Researcher: The target is an LppP/LprE family lipoprotein: MSDAQGPGVEAADAAVAGLESLWGDPDLTWTAGQRGGSGDLTWVLAVIAQGTVSTPEHLLLFHRGVFVGTATEEPRPYTRVTDVTDDVVTVQYRWIIDEEPFAAPAGSGTVRYRVNVDGVTALDPPPWPPEHP

The starting minibinder is: QRRKYIRKKLVNKVAQIFPLFDEYGDKFLKAARSMSDEELEKKYKIFEEYAEKFKAAKNFSERKAVIEELMKLLMENR

Structure prediction before any mutation:
Amino acid sequence: MSDAQGPGVEAADAAVAGLESLWGDPDLTWTAGQRGGSGDLTWVLAVIAQGTVSTPEHLLLFHRGVFVGTATEEPRPYTRVTDVTDDVVTVQYRWIIDEEPFAAPAGSGTVRYRVNVDGVTALDPPPWPPEHP
Amino acid sequence: QRRKYIRKKLVNKVAQIFPLFDEYGDKFLKAARSMSDEELEKKYKIFEEYAEKFKAAKNFSERKAVIEELMKLLMENR
């Protein structure tokens, strides 16, 4: 019996391997980080091995163990899954607003995504200011 | 009224360029707290030039060199 959260390792690794390197930089490749999910919706957070707290991350989403897409077209810094229900994942994003340290960004907001066989659909608008990465 | 236009534009550039290089970004943001808006305008033009060089870097070594050169210019006379 599997007690593991998230999708199967082979499916996760294959999806991560399909990601374009960060900034097109061949030295900045993705590795699987945290994973989780419940029922039909599982996820993997892809990270840059030498990354920092501010480094963009990619949230990969799976329906019944099959990769169906990423939460965002481009990776985003400060990406954190806060909840998973049947077919909806809730993701918290953060961003710096002023001269605060990168480890303590003051901006915060969430986006819900519906995940099914057809792919990934954002249910809320991006919470970060439009001029942010 | 409360919006410091140049400071917000500068923060956006810092967030675009300094990921992976958090200590450099943090150091610049600390210094920026004491800079005048006029000084920040000059630094912002340097950021615009170096954002293009950052995008053009072919590997991590070149990207790091761009960041290090940028930091020298940003912190000049400090």

Modeller: All structures and binding effects here are computed, not measured.

Researcher: What verdict would you give the binder swaps Q16M, L20F, L29H and K58M? On the target, Q16 touches P133, L29 meets E99 and F102, and K58 grazes P26. L20 nestles among target W23, L28, Q50, G51 and T55, its backbone hydrogen-bonding to T52.

Modeller: Unfavourable; predicted binding goes down. F20 adds target L22 and I48 but loses the T52 bond, H29 bonds to target E100's backbone, and M16 disengages. The losses may outweigh the gains.

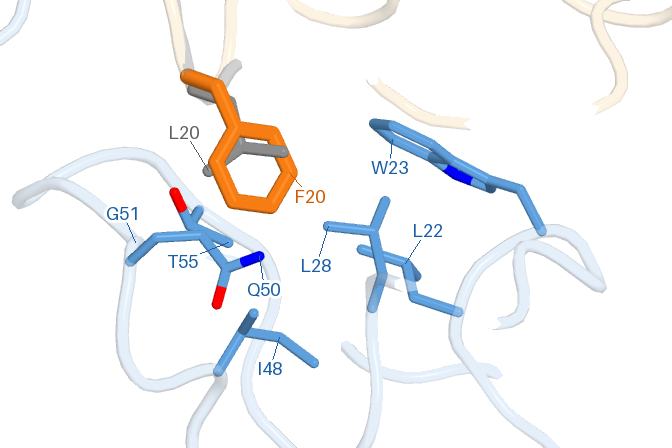
L20F (old side chain gray, new orange) among target residues in blue, including L22, W23 and I48. The close-ups each come from a single predicted structure, whose polar contacts are dashed; some don't hold up in repeat predictions, and the text doesn't count them.

Researcher: Is binding gained or reduced with R7K, F18W and L20Y? R7 forms a salt bridge with target E99, F18 rests on target F102, and L20 fills the target's W23 pocket.

Modeller: Greatly reduced, in the prediction. No reliable pose emerges; perhaps two enlarged side chains crowd the binder's loop.

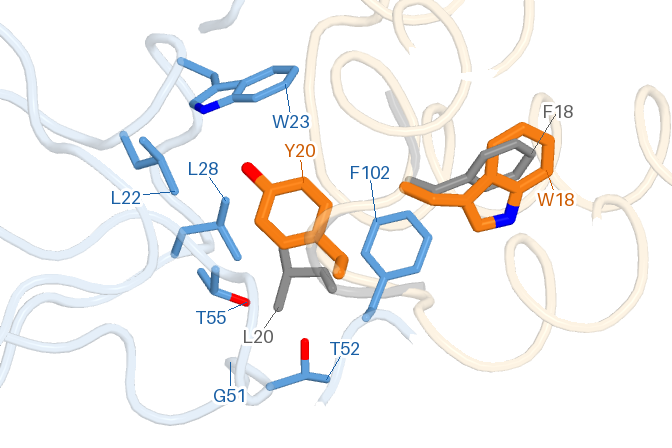
L20Y and F18W near target W23, L28 and F102.

Researcher: True or false: K8R, L29Q and N59D would outperform the incumbent, still the starting design. K8 has no steady partner, L29 in helix 2 meets target E99 and F102, and N59 skims target D25 to D27.

Modeller: False, they are predicted to tie. Q29 trades target F102 for a hydrogen bond to D98's backbone, and binder V14 gains target I96, possibly offsetting repulsion between D59 and target D27.

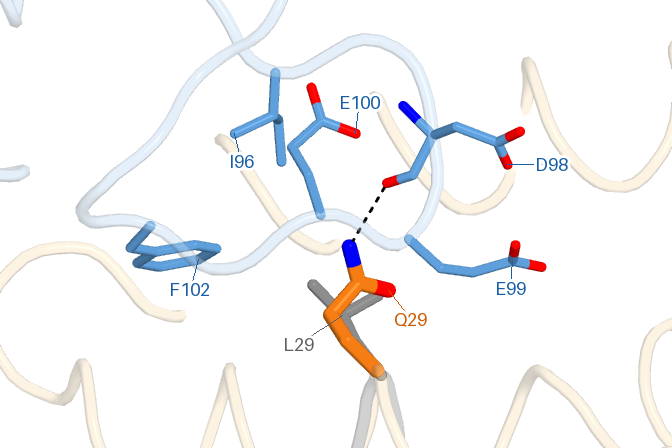
L29Q beside target D98, E99 and F102.

Researcher: Is binding lower or higher after L20A, L29I, F54L and R63H? L20, F54 and R63 all touch target W23, R63 also pairs with target D25, and L29 lies against target F102.

Modeller: Predicted to be far lower, with no dependable pose. Shrinking three side chains around target W23 probably leaves its ring poorly covered.

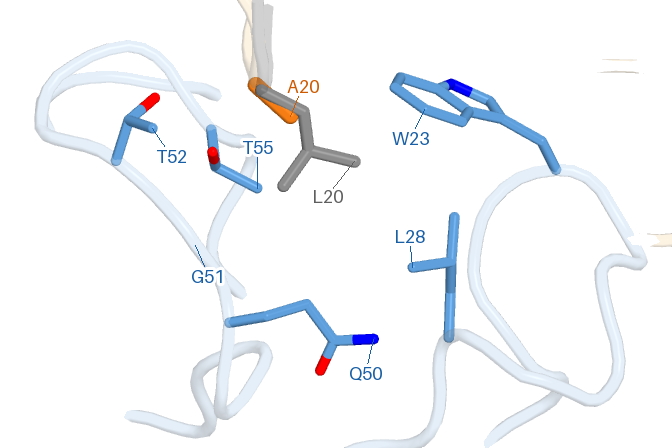
L20A laid onto the earlier pose, with target W23, L28 and T55.

Researcher: Your verdict on V14K, F18D, P19F and D26V? V14 and F18 touch target F102, P19 meets target W23 and S54, and D26 touches target P101 and hydrogen-bonds to F102's backbone.

Modeller: Strongly unfavourable; modelled binding drops and placement is uncertain. Charges likely suit target F102's ring poorly, though no swap is isolated.

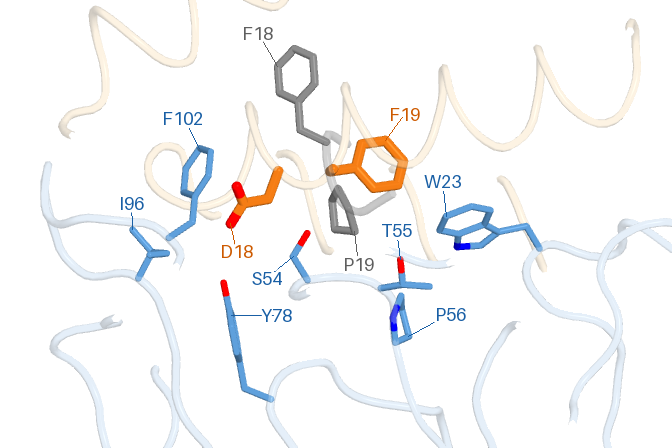
P19F and F18D near target W23, S54 and F102.

Researcher: Is binding gained or reduced with V11F, N12H, V14M and D26L? In helix 1, V11 touches target I96 and D98, and N12 hydrogen-bonds to target H132. V14 and D26 hold target F102.

Modeller: Sharply reduced, as computed. H12 adds target E131, but M14 only brushes F102, and L26 cannot make the hydrogen bond. Binder A15 and L20 also shed contacts. A looser hold on target F102 may matter.

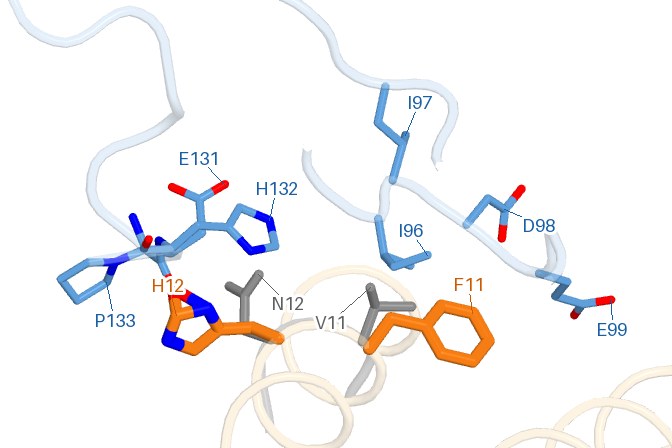
V11F and N12H near target I96, D98, E131 and H132.

Researcher: True or false: the L20E, L29F, K58M mutant would beat the incumbent. L20 occupies the pocket, L29 touches target E99 and F102, and K58 grazes target P26.

Modeller: False, it is expected to underperform badly, without a credible pose. Burying a carboxylate in that largely nonpolar pocket is the likeliest cost.

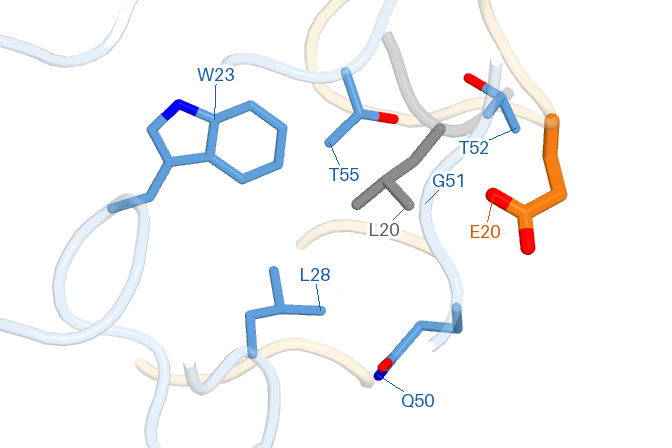
L20E laid onto the earlier pose, with target W23, L28 and T55.

Researcher: Is binding lower or higher after R7H, L20H, L29I and F60Y? R7 and L29 meet target E99, L20 fills the pocket, and F60 in helix 4 touches target D27 and L28, its backbone bonding to D25 and D27.

Modeller: Neither; the prediction is essentially the same. H20 touches less of the pocket but hydrogen-bonds to target S54 and T55, which may compensate. H7 bonds to target D98, while I29 and Y60 preserve the old contacts.

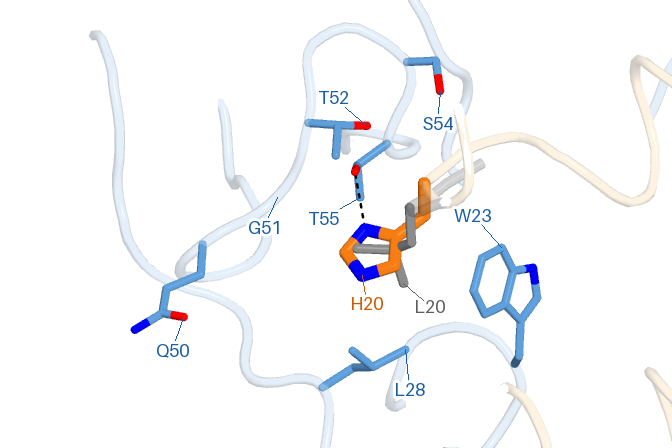
L20H beside target W23, S54 and T55.

Researcher: How would you judge R7H, D26K and L29T? R7 pairs with target E99, while D26 and L29 both engage target F102.

Modeller: Very unfavourable; predicted binding falls and no pose is convincing. H7 already appeared in a tie, so suspicion falls on the charge reversal at binder position 26 or the smaller T29.

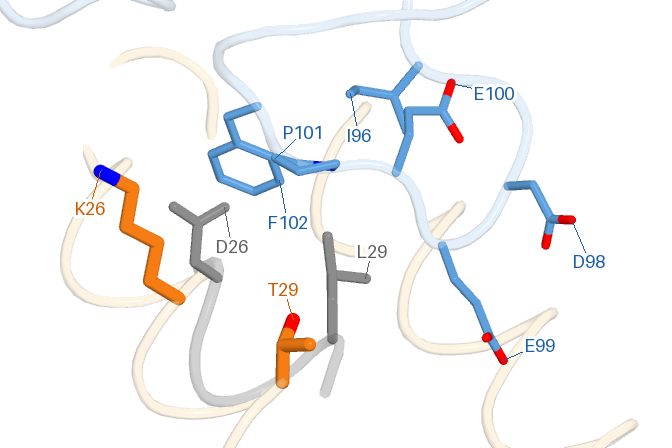
L29T and D26K near target E99, P101 and F102.

Researcher: Is binding gained or reduced with K8F, A15W, D22W and L29Y? K8 is unpartnered, A15 touches target I96, D22 hydrogen-bonds to target T52 and S54, and L29 meets target F102.

Modeller: Heavily reduced in the model, with no trustworthy placement. Large rings probably overfill spaces that suited smaller residues.

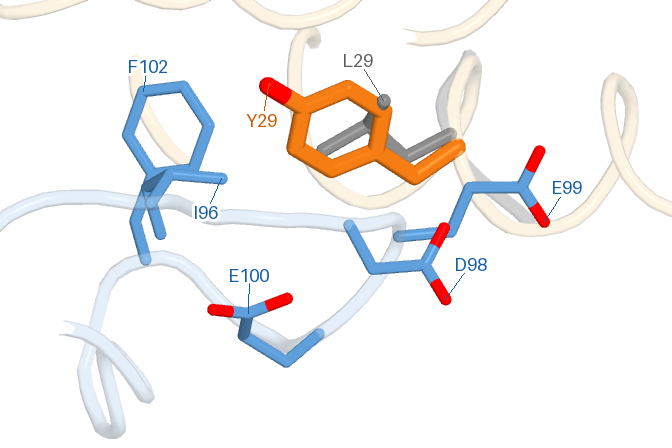
L29Y near target I96, E99 and F102.

Researcher: True or false: R7E, A15V and L29G would outperform the incumbent. R7 pairs with target E99, A15 touches target I96, and L29 covers target E99 and F102.

Modeller: False, this mutant is predicted to fall far short. V15 keeps its contact, but E7 faces the target's acidic D98 and E99, and G29 loses F102. Repulsion and lost packing plausibly combine.

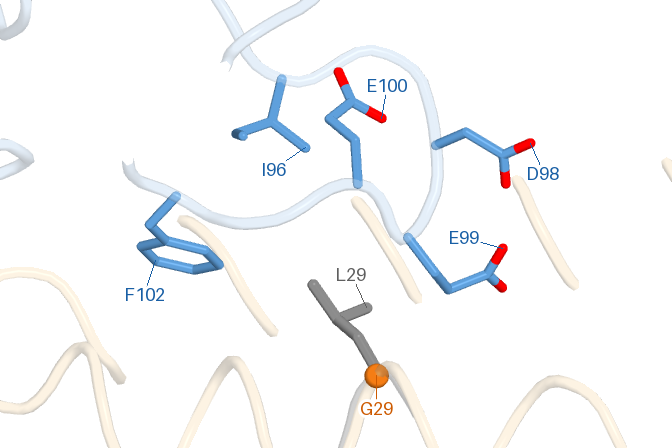
L29G beside target E99 and F102.

Researcher: Is binding lower or higher after V14Y, L20Y and D26M? V14 and D26 contact target F102, and L20 sits in the pocket.

Modeller: Much lower by prediction, and the pose is unresolved. Tyrosine's hydroxyl may fit the pocket poorly, and methionine is unlikely to replace aspartate's hydrogen bond.

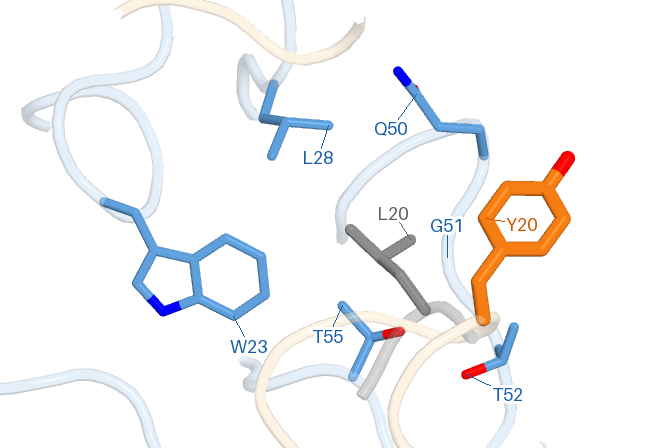
L20Y laid onto the earlier pose, with target W23, Q50 and T55.

Researcher: What is the verdict on A15G, Q16M and R33F? A15 touches target I96, Q16 meets target P133, and R33 hydrogen-bonds to target E99's backbone.

Modeller: Unfavourable; computed binding drops steeply. F33 lies against target D98 and E99 without that bond, G15 and M16 disengage, and binder R7 loses its salt bridge. Helix 1 seems to lose its footing.

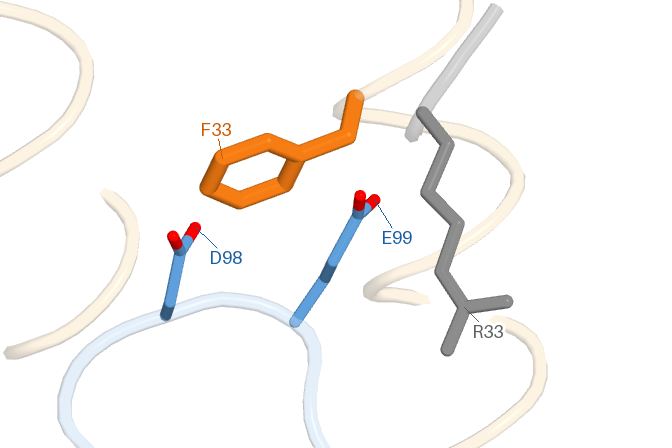
R33F beside target D98 and E99.

Researcher: Is binding gained or reduced with R7E, P19D, R33E and F54M? Both arginines engage target E99, and P19 and F54 touch target W23.

Modeller: Predicted to be severely reduced, with no clear pose. Three new carboxylates probably repel an already acidic surface.

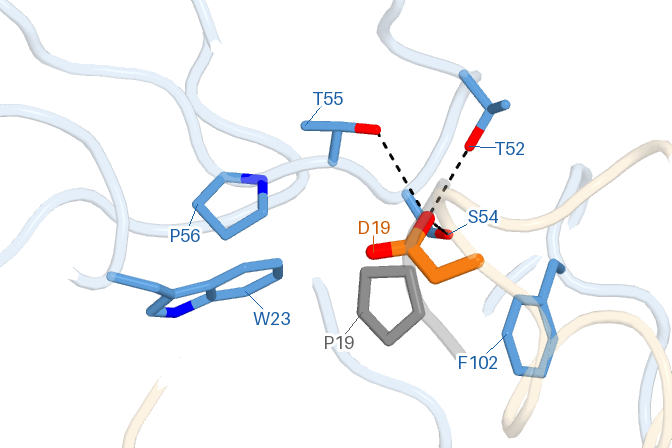
P19D near target W23, S54 and T55.

Researcher: True or false: K4R, L20F, D22P and L29F would beat the incumbent. K4 has no steady partner, L20 fills the pocket, D22 bonds to target T52 and S54, and L29 meets target E99 and F102.

Modeller: True, it is predicted to outperform it, and becomes the incumbent. F20 adds target L22 and I48, and F29 adds target I96. P22 gives up both hydrogen bonds, but binder P19's backbone now bonds to those partners. Each phenylalanine also appeared in a losing mutant, so context seems important; perhaps proline steadies the adjoining loop.

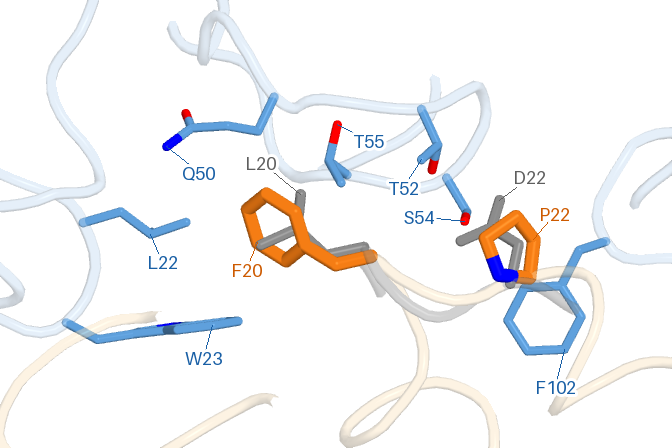
L20F and D22P near target L22, W23, T52 and F102.

Researcher: From there, is binding lower or higher after K8Y, V14E, F20Y and S61M? K8 is unpartnered, V14 touches target F102, F20 fills the pocket, and S61 grazes target D27.

Modeller: Far lower, as modelled, and no pose is reliable. A charge beside target F102 and a hydroxyl in the pocket could both spoil nonpolar packing.

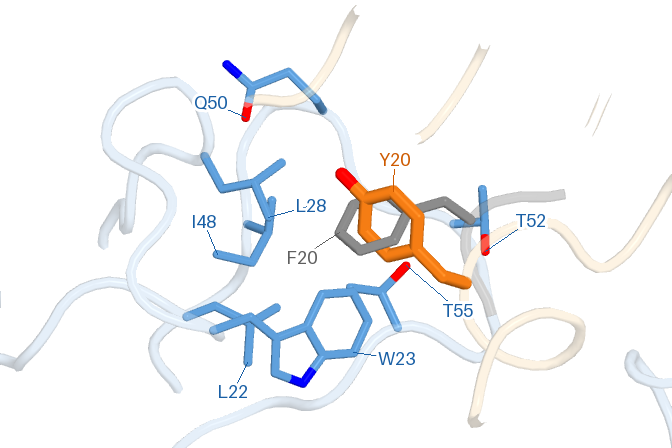
F20Y among target L22, W23, L28 and I48.

Researcher: Your verdict on N12H, I17L and R33K? In this incumbent, N12 and I17 lack steady contacts, and R33 bonds to target E99's backbone.

Modeller: Favourable; predicted binding goes up, and all three carry forward. H12 settles against target H132, L17 stays unpartnered, and K33 only brushes target E99. The histidine contact may help, though H12 also featured in a much poorer mutant.

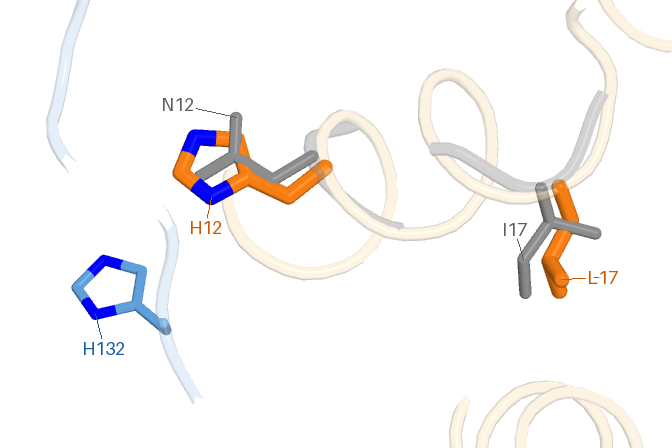
N12H and I17L with target H132.

Researcher: Is binding gained or reduced with F18R, F20Y and F29Y? F18 and F29 both touch target F102, and F20 occupies the pocket.

Modeller: Greatly reduced in the prediction, leaving placement uncertain. Making three phenylalanines more polar likely undermines both hydrophobic patches.

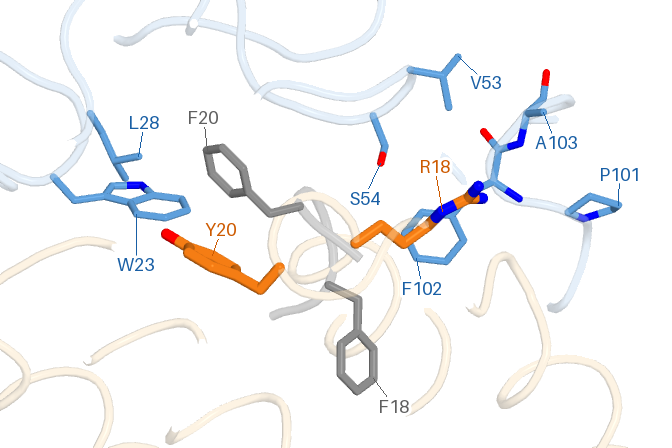
F20Y and F18R laid onto the earlier pose, with target W23, L28 and F102.

Researcher: True or false: R7K, K8R and Q16K would outperform the incumbent. R7 pairs with target E99, K8 now pairs with target D98, and Q16 has no steady contact.

Modeller: False, a tie is expected. K7 takes over the salt bridge to target D98 and still touches E99, R8 disengages, and K16 skims target E131. One bridge there may suffice.

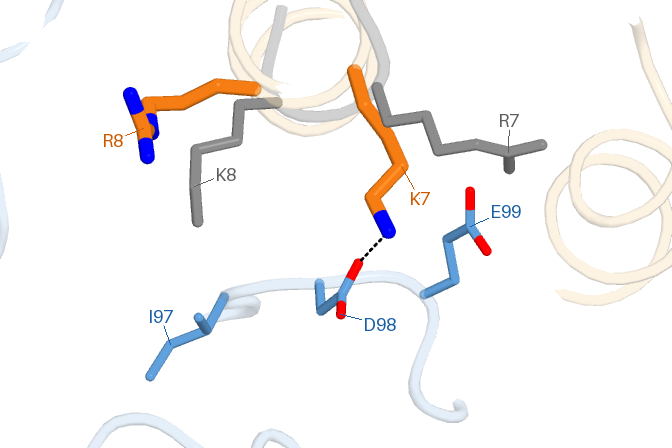
R7K and K8R near target D98 and E99.

Researcher: Which design is best overall?

Modeller: The predictions favour the incumbent, carrying K4R, N12H, I17L, L20F, D22P, L29F and R33K, whose interface is confidently modelled: QRRRYIRKKLVHKVAQLFPFFPEYGDKFFKAAKSMSDEELEKKYKIFEEYAEKFKAAKNFSERKAVIEELMKLLMENR

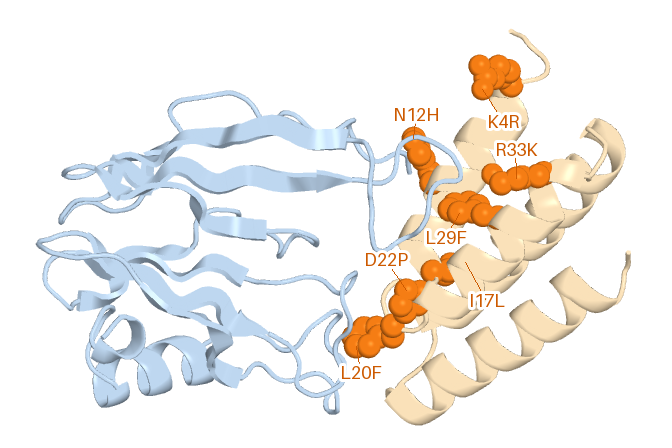
The final complex, with the target pale blue, the binder pale orange and side chains changed from the start as orange spheres.

Researcher: What does this target want from a binder?

Modeller: The predictions favour covering two aromatic residues. Around target W23, that means binder P19, F54 and R63, with F20 in the pocket. Around target F102, it means nonpolar binder V14, F18, P22 and F29, plus D26 to accept a backbone hydrogen bond. Binder V11 covers target I96, H12 meets target H132, and F60's backbone holds target D25 and D27. Positive charges at binder positions 7, 8 and 63 complement target E99, D98 and D25.

Swaps always came in groups, so individual blame is inferred. Still, the predictions argue against acids at binder position 7, charges at 14 or 18, and tyrosine, alanine or glutamate at 20, although histidine is tolerated there. They also disfavour glycine or tyrosine at 29, and replacing A15, P19, D26 or F54.